A tryptophan on a loop marks the site explored here, alongside a second tryptophan and strands rich in arginine and threonine. The target is an MmcQ/YjbR family DNA-binding protein from Streptomyces, and the binder is a 72-residue minibinder. Nothing was measured: every structure and outcome below is a computed prediction.

Target sequence: MDDAPLDDEVPPDALTRLRAVCLSFPDAYEEPAWTGIRWRIRTRTFAHVYRTDLTRSPSPGARAMTTEAGLSTTLTFRSHGEEFEALTSAGAPFFRMSWGANVVGMRLDDTTEWDEVRELLTESYCVQAPKRLAARMNAEIAHAETAHAETAHAETAHAEIAHAETANAEIRTAPTEA

Starting binder sequence: SEKFIYEVYRYTKRFIKYFRPLYMYFKEDYDNESSEKKKEKLIKNFIREFLKALIELIKQLLIAYIEHLKNN

In silico complex, binder last:
């Protein structure tokens, strides 16, 4: 780690959250990068975090993230297709990196939506992973989304039943009446 | 003078911090690519992005040097 001993280390809170997400993926592993930390599957990187001064980046999108000089915690990851176009058009905290196909940068700070980060990195993993692993992850994502929608629908139906009150309530409405 | 030397150090450090992930992504894509035509495209893109970053560093150093001369 000849070039590593700088005082600009990634904040521990962000690193803990990134590790929880990235190391939950099948066969994912962490290793130090030349700068910062990366998470990989086989020979491909799906997430990289480091600190850099975005106001001095050669990327115009990165320079738009802040007007104040200083180090920003930056996550980079892969995207594809419509997601990539949406992210690079959305503005802060996302920006396009010119480092290759479909690399997205994201500034991390106290306002970061960590559920969103998990979704983005799950997709990045699926882009980089072998087809069999990506298919498993995509199936797991679809299953989790269906379960969440079913839970939200059940909660709404439960609230409606509670509002109806007493004997005229539609007790037999799915979901179960407990 | 002391300010100028420190700015040269800072700008050079920023360039290196940008270069490392740029090279990381390039090398990974290159090593995983089997098509010689696509490898050539990866090299061209890497060189282009490296030169853009280097030119930006040189511009920053020149601006700092000119400002140093004005203040002395």
């Amino acid at each position: 780690m000849d070039d590593a001993p700088l005082d600009d280390e990634v904040p521990p809170d962000a690193l803990t959250r990134l590790r929880a997400v990235c190391l939950s993926f099948p066969d994912a592993y962490e290793e130090p990068a030349w700068t910062g930390i990366r998470w990989r599957i086989r020979t491909r990187t799906f997430a990289h975090v480091y600190r850099t001064d975005l106001t001095r980046s050669p990327s115009p999108g990165a320079r738009a993230m802040t007007t104040e000089a200083g180090l920003s915690t930056t996550l980079t990851f892969r995207s594809h297709g419509e997601e990539f176009e949406a992210l690079t058009s959305a503005g802060a905290p996302f920006f396009r990196m010119s480092w290759g196909a479909n690399v997205v940068g994201m500034r991390l700070d106290d306002t970061t939506e960590w559920d969103e980060v998990r979704e983005l990195l799950t997709e990045s993993y699926c882009v980089q992973a072998p087809k069999r692993l990506a298919a498993r992850m995509n199936a797991e994502i679809a299953h989790a989304e269906t379960a969440h929608a079913e839970t939200a629908h059940a909660e709404t139906a439960h609230a409606e039943i509670a509002h109806a009150e007493t004997a005229n309530a539609e007790i037999r409405t799915a979901p179960t009446e407990a | 003078s002391e300010k100028f030397i420190y700015e040269v150090y800072r700008y050079t450090k920023r360039f290196i911090k940008y270069f490392r992930p740029l090279y990381m992504y390039f090398k990974e894509d290159y090593d995983n690519e089997s098509s010689e035509k696509k490898k050539e495209k990866l090299i061209k893109n890497f060189i282009r992005e490296f030169l853009k970053a280097l030119i930006e560093l040189i511009k920053q150093l020149l601006i700092a040097y000119i400002e140093h001369l004005k203040n002395n």

Each design is made from, and compared with, the best one so far, called the parent.

Q: Y18R, in the binder's first helix: keep or toss?

A: Toss; predicted binding worsens. Binder Y18 rests against target P58 and W99 and hydrogen-bonds to W99. The arginine design has no reliable placement, so its contacts are unknown, but a flexible, charged chain may suit these rings less well than an aromatic one.

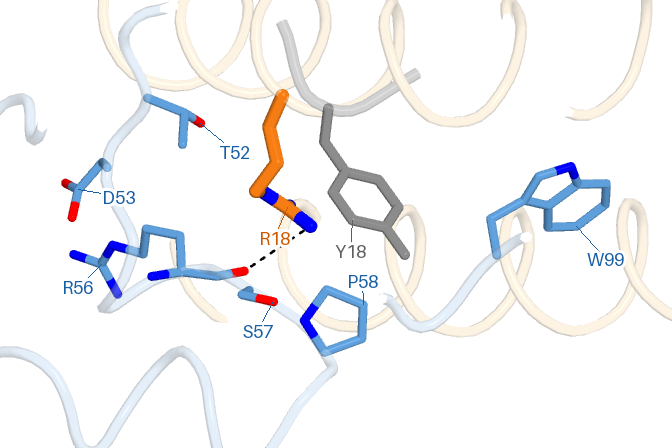
Y18R near target R56, P58 and W99, with the old side chain gray, the new one orange and target residues blue. In every panel, a dashed line is a polar contact in that particular model; the text follows the consensus of the predictions, so the two can differ.

Q: Compare the design carrying P21W, E28W and N32D with the parent: which binds more tightly?

A: The parent is predicted to, by far. Its P21 nestles against target H48, Y50 and W99, its E28 forms a salt bridge with target R40, and its N32 hydrogen-bonds to target T43. The new design cannot be placed with confidence. Added bulk and lost polar bonds are plausible causes, but no single replacement can be blamed.

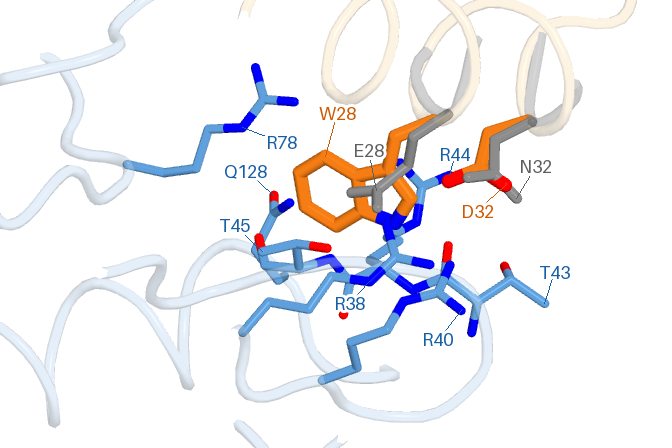
E28W and N32D, overlaid on the parent's pose, near target R40, T43, R44 and T45.

Q: Does E28Y alone damage binding to the target?

A: It does; predicted binding suffers greatly. Besides pairing with target R40, binder E28 hydrogen-bonds to both the side chain and backbone of target T45. Where tyrosine would sit is uncertain, but a large neutral ring probably cannot reproduce that network.

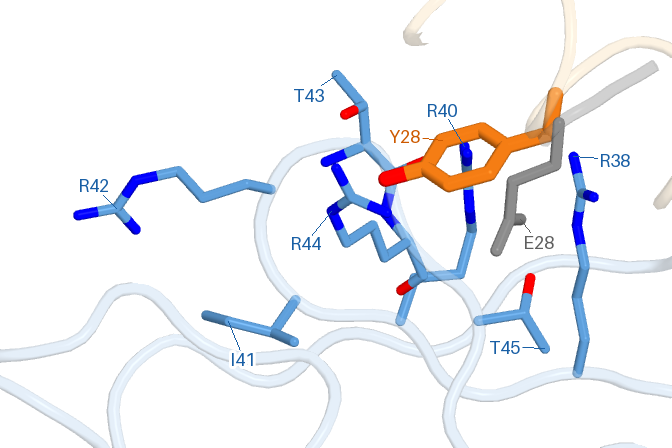
E28Y, overlaid on the parent's pose, beside target R40, R44 and T45.

Q: Does binding survive E28H intact?

A: No, it weakens sharply in the prediction, again without a dependable pose. Histidine is smaller than tyrosine and can form hydrogen bonds, yet it also lacks a negative charge. Together, these results suggest that the patch around target R40 and T45 needs a carboxylate.

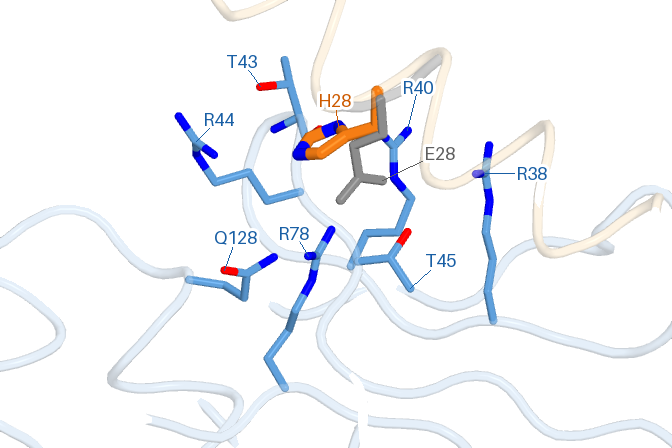
E28H, overlaid on the parent's pose, among target R40, T45 and R78.

Q: With Y25I, does the binder become less sticky toward the target?

A: Yes, it is predicted to be far less sticky. Binder Y25 hydrogen-bonds to target T76 and lies against target R78, W99 and V103. The isoleucine design finds no clear position. Isoleucine has neither the flat ring nor the hydroxyl, so hydrophobicity alone seems insufficient.

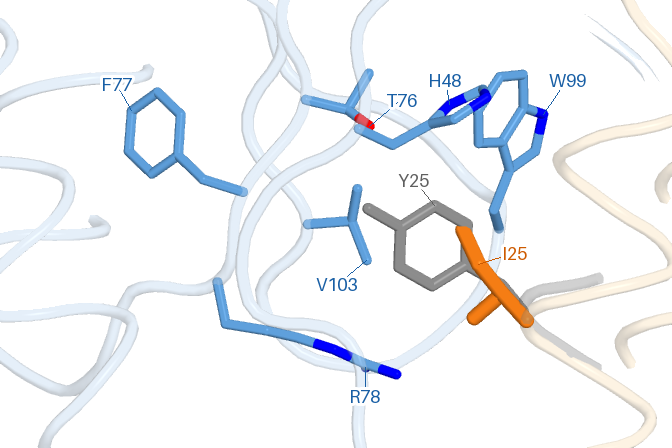
Y25I, overlaid on the parent's pose, near target T76, R78, W99 and V103.

Q: Would Y25S likely compromise the binder's hold on the target?

A: Yes, the predicted hold is much weaker, and the pose is uncertain. Serine keeps a hydroxyl, but is probably too short to reach target T76 or fill the space beside target R78 and V103.

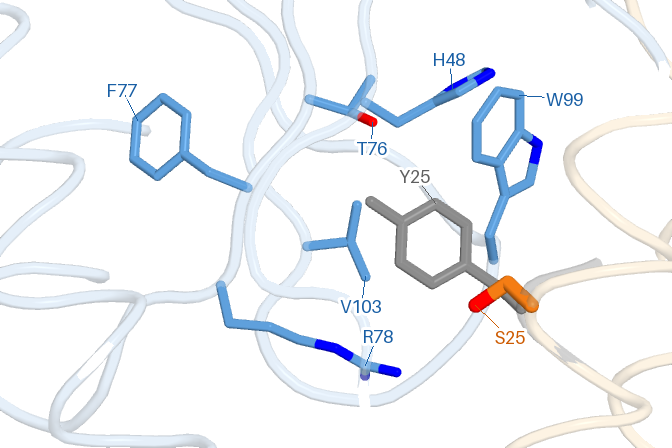
Y25S, overlaid on the parent's pose, facing target T76, R78 and V103.

Q: Y18H: keep or toss, binding-wise?

A: Keep; predicted binding improves, and this design becomes the parent. Binder H18 stays against target P58 but leaves W99, hydrogen-bonding instead to target T52 and the backbone of D53 while touching R56 and S57. The smaller polar ring may fit this loop better. Other contacts shift too: binder P21 and Y25 lose target W99, while binder E49 gains it.

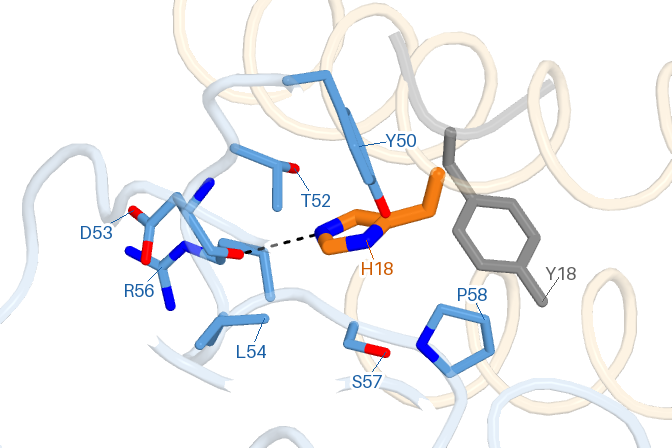
Y18H beside target T52, D53, R56, S57 and P58.

Q: Compare the design carrying H18Y, D29E and N32Y with the parent: which binds more tightly?

A: The parent, by a wide predicted margin. The replacements alter the histidine just gained, the aspartate paired with target R78, and the asparagine bonded to target T43. No trustworthy pose emerges. Undoing Y18H probably explains some of the loss, but the effects of D29E and N32Y cannot be separated.

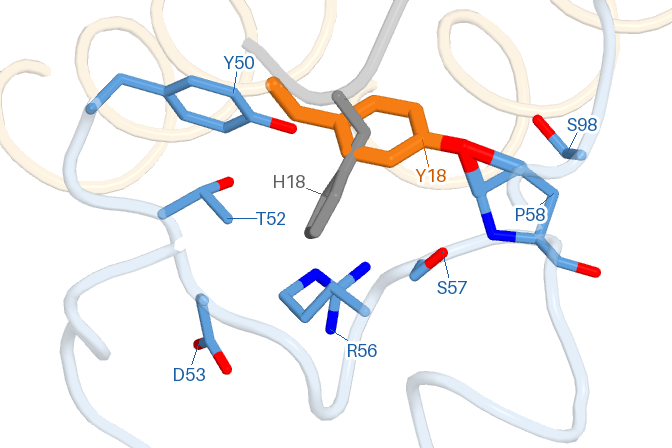
H18Y near target T52, D53, R56 and P58.

Q: Do K17N, R20K and E56F together damage binding?

A: They don't; predicted binding improves, and all three pass into the new parent. Binder N17 gives up lysine's salt bridge with target D8 and only grazes Y50, R51 and T52. Binder K20 keeps target W34 and adds T35. On the second helix, binder F56 loses glutamate's salt bridge with target R63 but lies against S57, P58 and R63. That broader packing may help, though the credit belongs to the group.

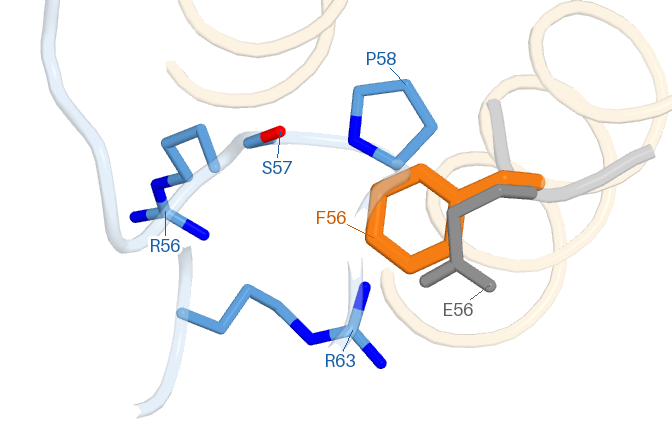
E56F beside target S57, P58 and R63.

Q: Does binding survive Y25Q intact?

A: No, it is predicted to weaken greatly. In this parent, binder Y25 touches target T45, T76, R78 and V103 and hydrogen-bonds to T76. Glutamine retains only V103, the binder shifts, and its E28 loses a salt bridge with target R78. As with isoleucine and serine, the likely problem is the missing combination of ring and far-reaching hydroxyl.

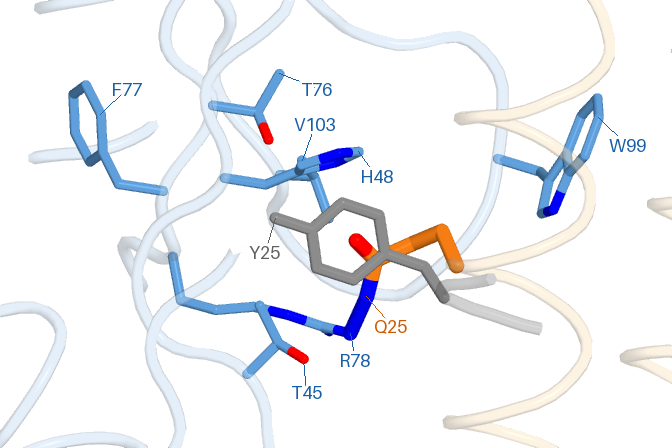
Y25Q among target T45, T76, R78 and V103.

Q: With R14E, does the binder become less sticky?

A: No, it is predicted to be stickier, and R14E is carried forward. Binder R14 leans on target D53 and R56. Glutamate keeps both contacts and adds hydrogen bonds to target T52 and the backbone of D53. These bonds may help, as may removing a positive charge beside target R56.

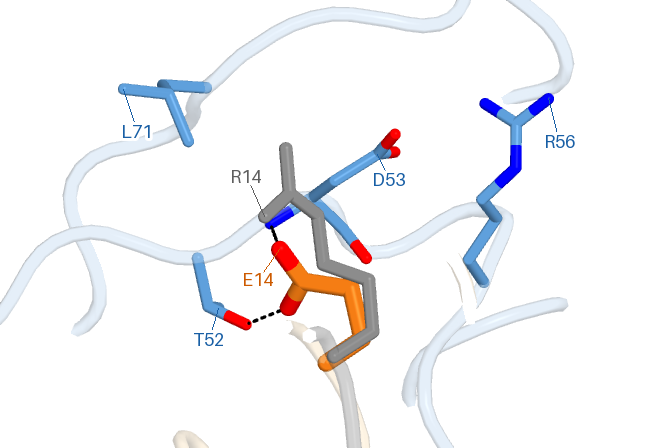
R14E near target T52, D53 and R56.

Q: Would H18Y on its own now compromise the binder's hold?

A: Unlikely; the predicted hold stays about the same, and the parent keeps H18. Histidine now touches target P58 and W99 and hydrogen-bonds to W99. Tyrosine does likewise and also reaches target S59. Histidine's earlier advantage seems to depend on context, perhaps because binder E14 now supplies the bonds to target T52 and D53.

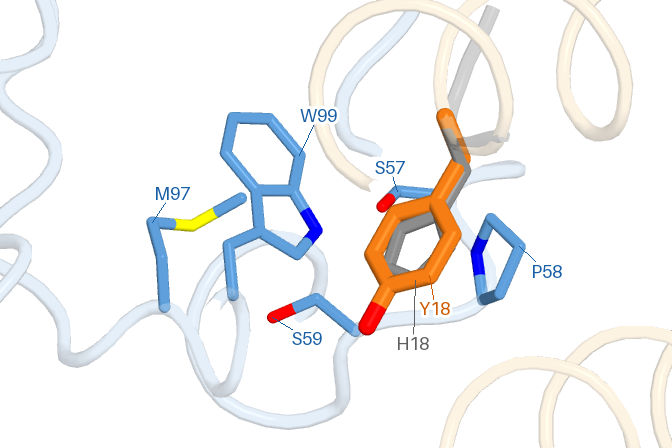
H18Y beside target P58, S59 and W99.

Q: K20E: keep or toss?

A: Either; predicted binding is essentially unaffected, so the parent stands. Like lysine, binder E20 contacts target W34 and T35, and it adds hydrogen bonds to their backbones and to the T35 side chain. Meanwhile, binder R10 loses its salt bridge with target D53, and binder H18 loses target W99. The gains and losses may cancel.

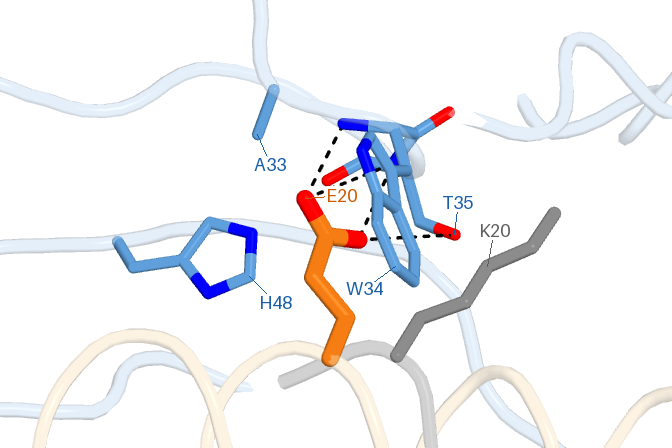
K20E near target A33, W34 and T35.

Q: Compare the E14Y design with the parent: which binds more tightly?

A: Neither; they look equivalent in the prediction, and E14 stays. Tyrosine drops the hydrogen bonds but still lies against target T52, D53 and R56, and adds L71. Packing may compensate, or the main benefit at binder position 14 may simply be losing the arginine.

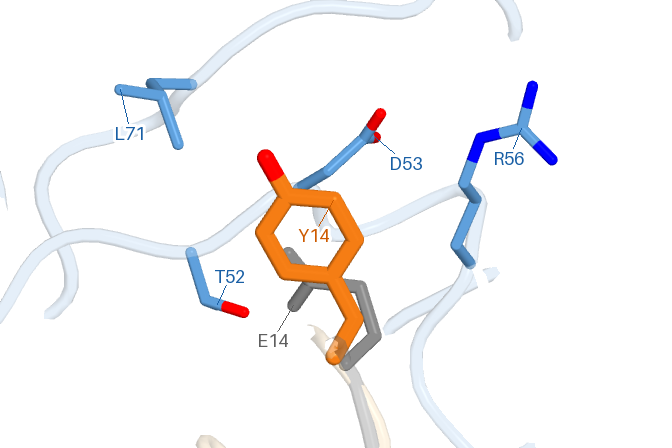
E14Y among target T52, D53, R56 and L71.

Q: Does L22T damage binding to the target?

A: It doesn't; predicted binding is stable, and the parent is retained. Binder L22 rests on target W99, whereas threonine only brushes M97 and S98. Binder H18 and P21 also lose target W99. New contacts, from binder P21 to target M97 and binder Y25 to target T45, may make up the difference.

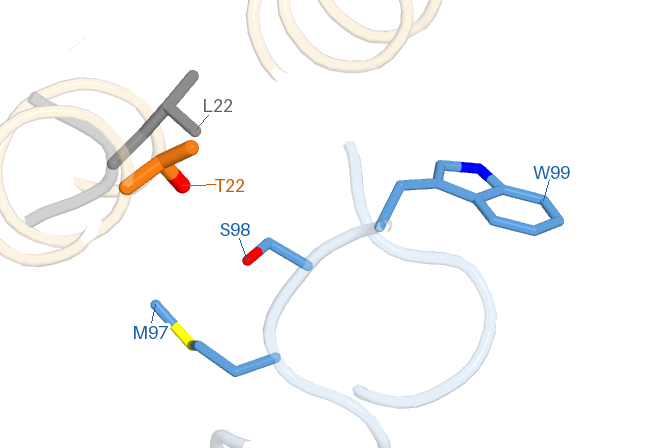
L22T beside target M97, S98 and W99.

Q: Does binding survive F19L intact?

A: Yes, it is predicted to be about the same, so the parent is unchanged. Binder F19 touches target W34, while leucine makes no lasting target contact. This meeting of rings apparently contributes little.

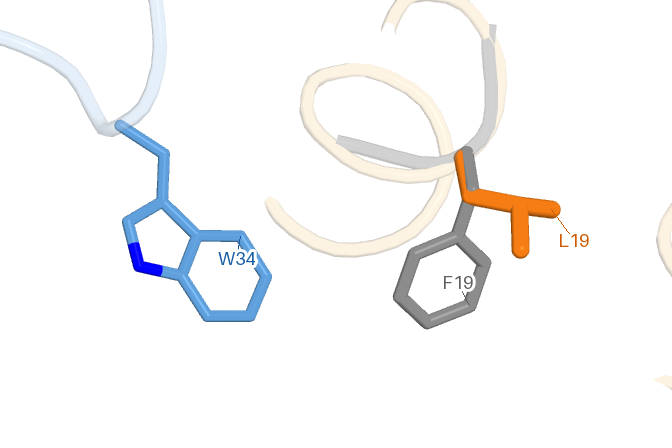
F19L near target W34.

Q: With F19V, does the binder become less sticky?

A: No, it is predicted to be about equally sticky, and F19 stays. Valine also loses target W34, while binder K20 loses target T35 and binder P21 loses target Y50. The contacts do not explain why these losses cost so little.

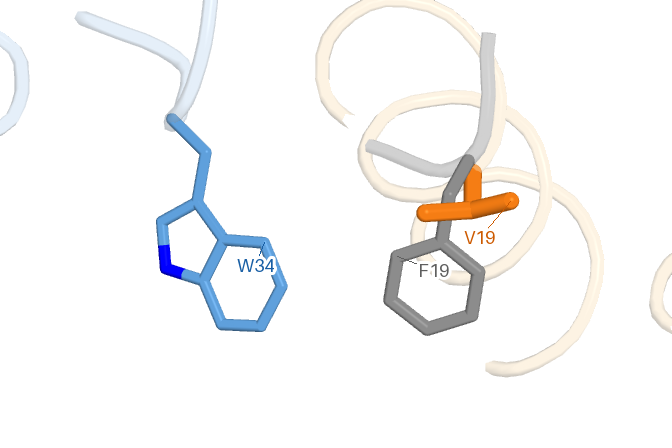
F19V near target W34.

The best design overall carries R14E, K17N, Y18H, R20K and E56F. It is predicted to bind far better than the start, with a confidently modelled interface.

Final binder sequence: SEKFIYEVYRYTKEFINHFKPLYMYFKEDYDNESSEKKKEKLIKNFIREFLKALIFLIKQLLIAYIEHLKNN

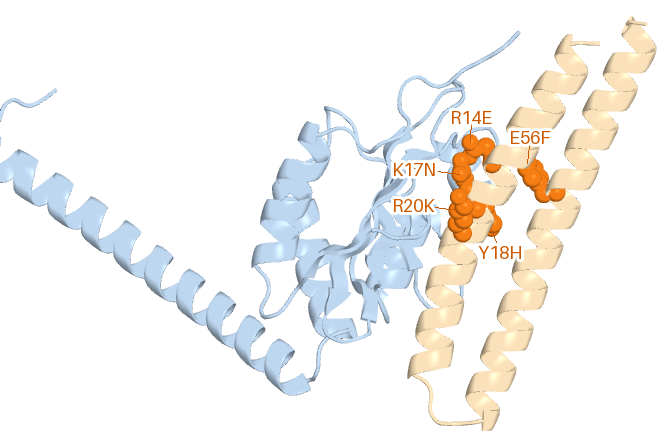
The final complex, with the target pale blue, the binder pale orange and side chains that differ from the start as orange spheres.

The predictions favor two anchors on the binder's first helix. Tyrosine at 25 bonds to target T76 and packs among R78, W99 and V103. Glutamate at 28 pairs with target R40 and R78 and bonds to T45. Binder P21, D29 and N32 are sensible to preserve, although they were changed only in combination.

Toward the target's T52 to P58 stretch, the predictions favor glutamate or tyrosine over arginine at binder position 14, and histidine at 18, with tyrosine comparable in the final setting. Binder N17, K20 and F56 are favored as a set. Binder positions 19, 20 and 22 tolerate the replacements tried. What the predictions disfavor is arginine at binder position 18 and, above all, giving up the tyrosine at 25 or the carboxylate at 28.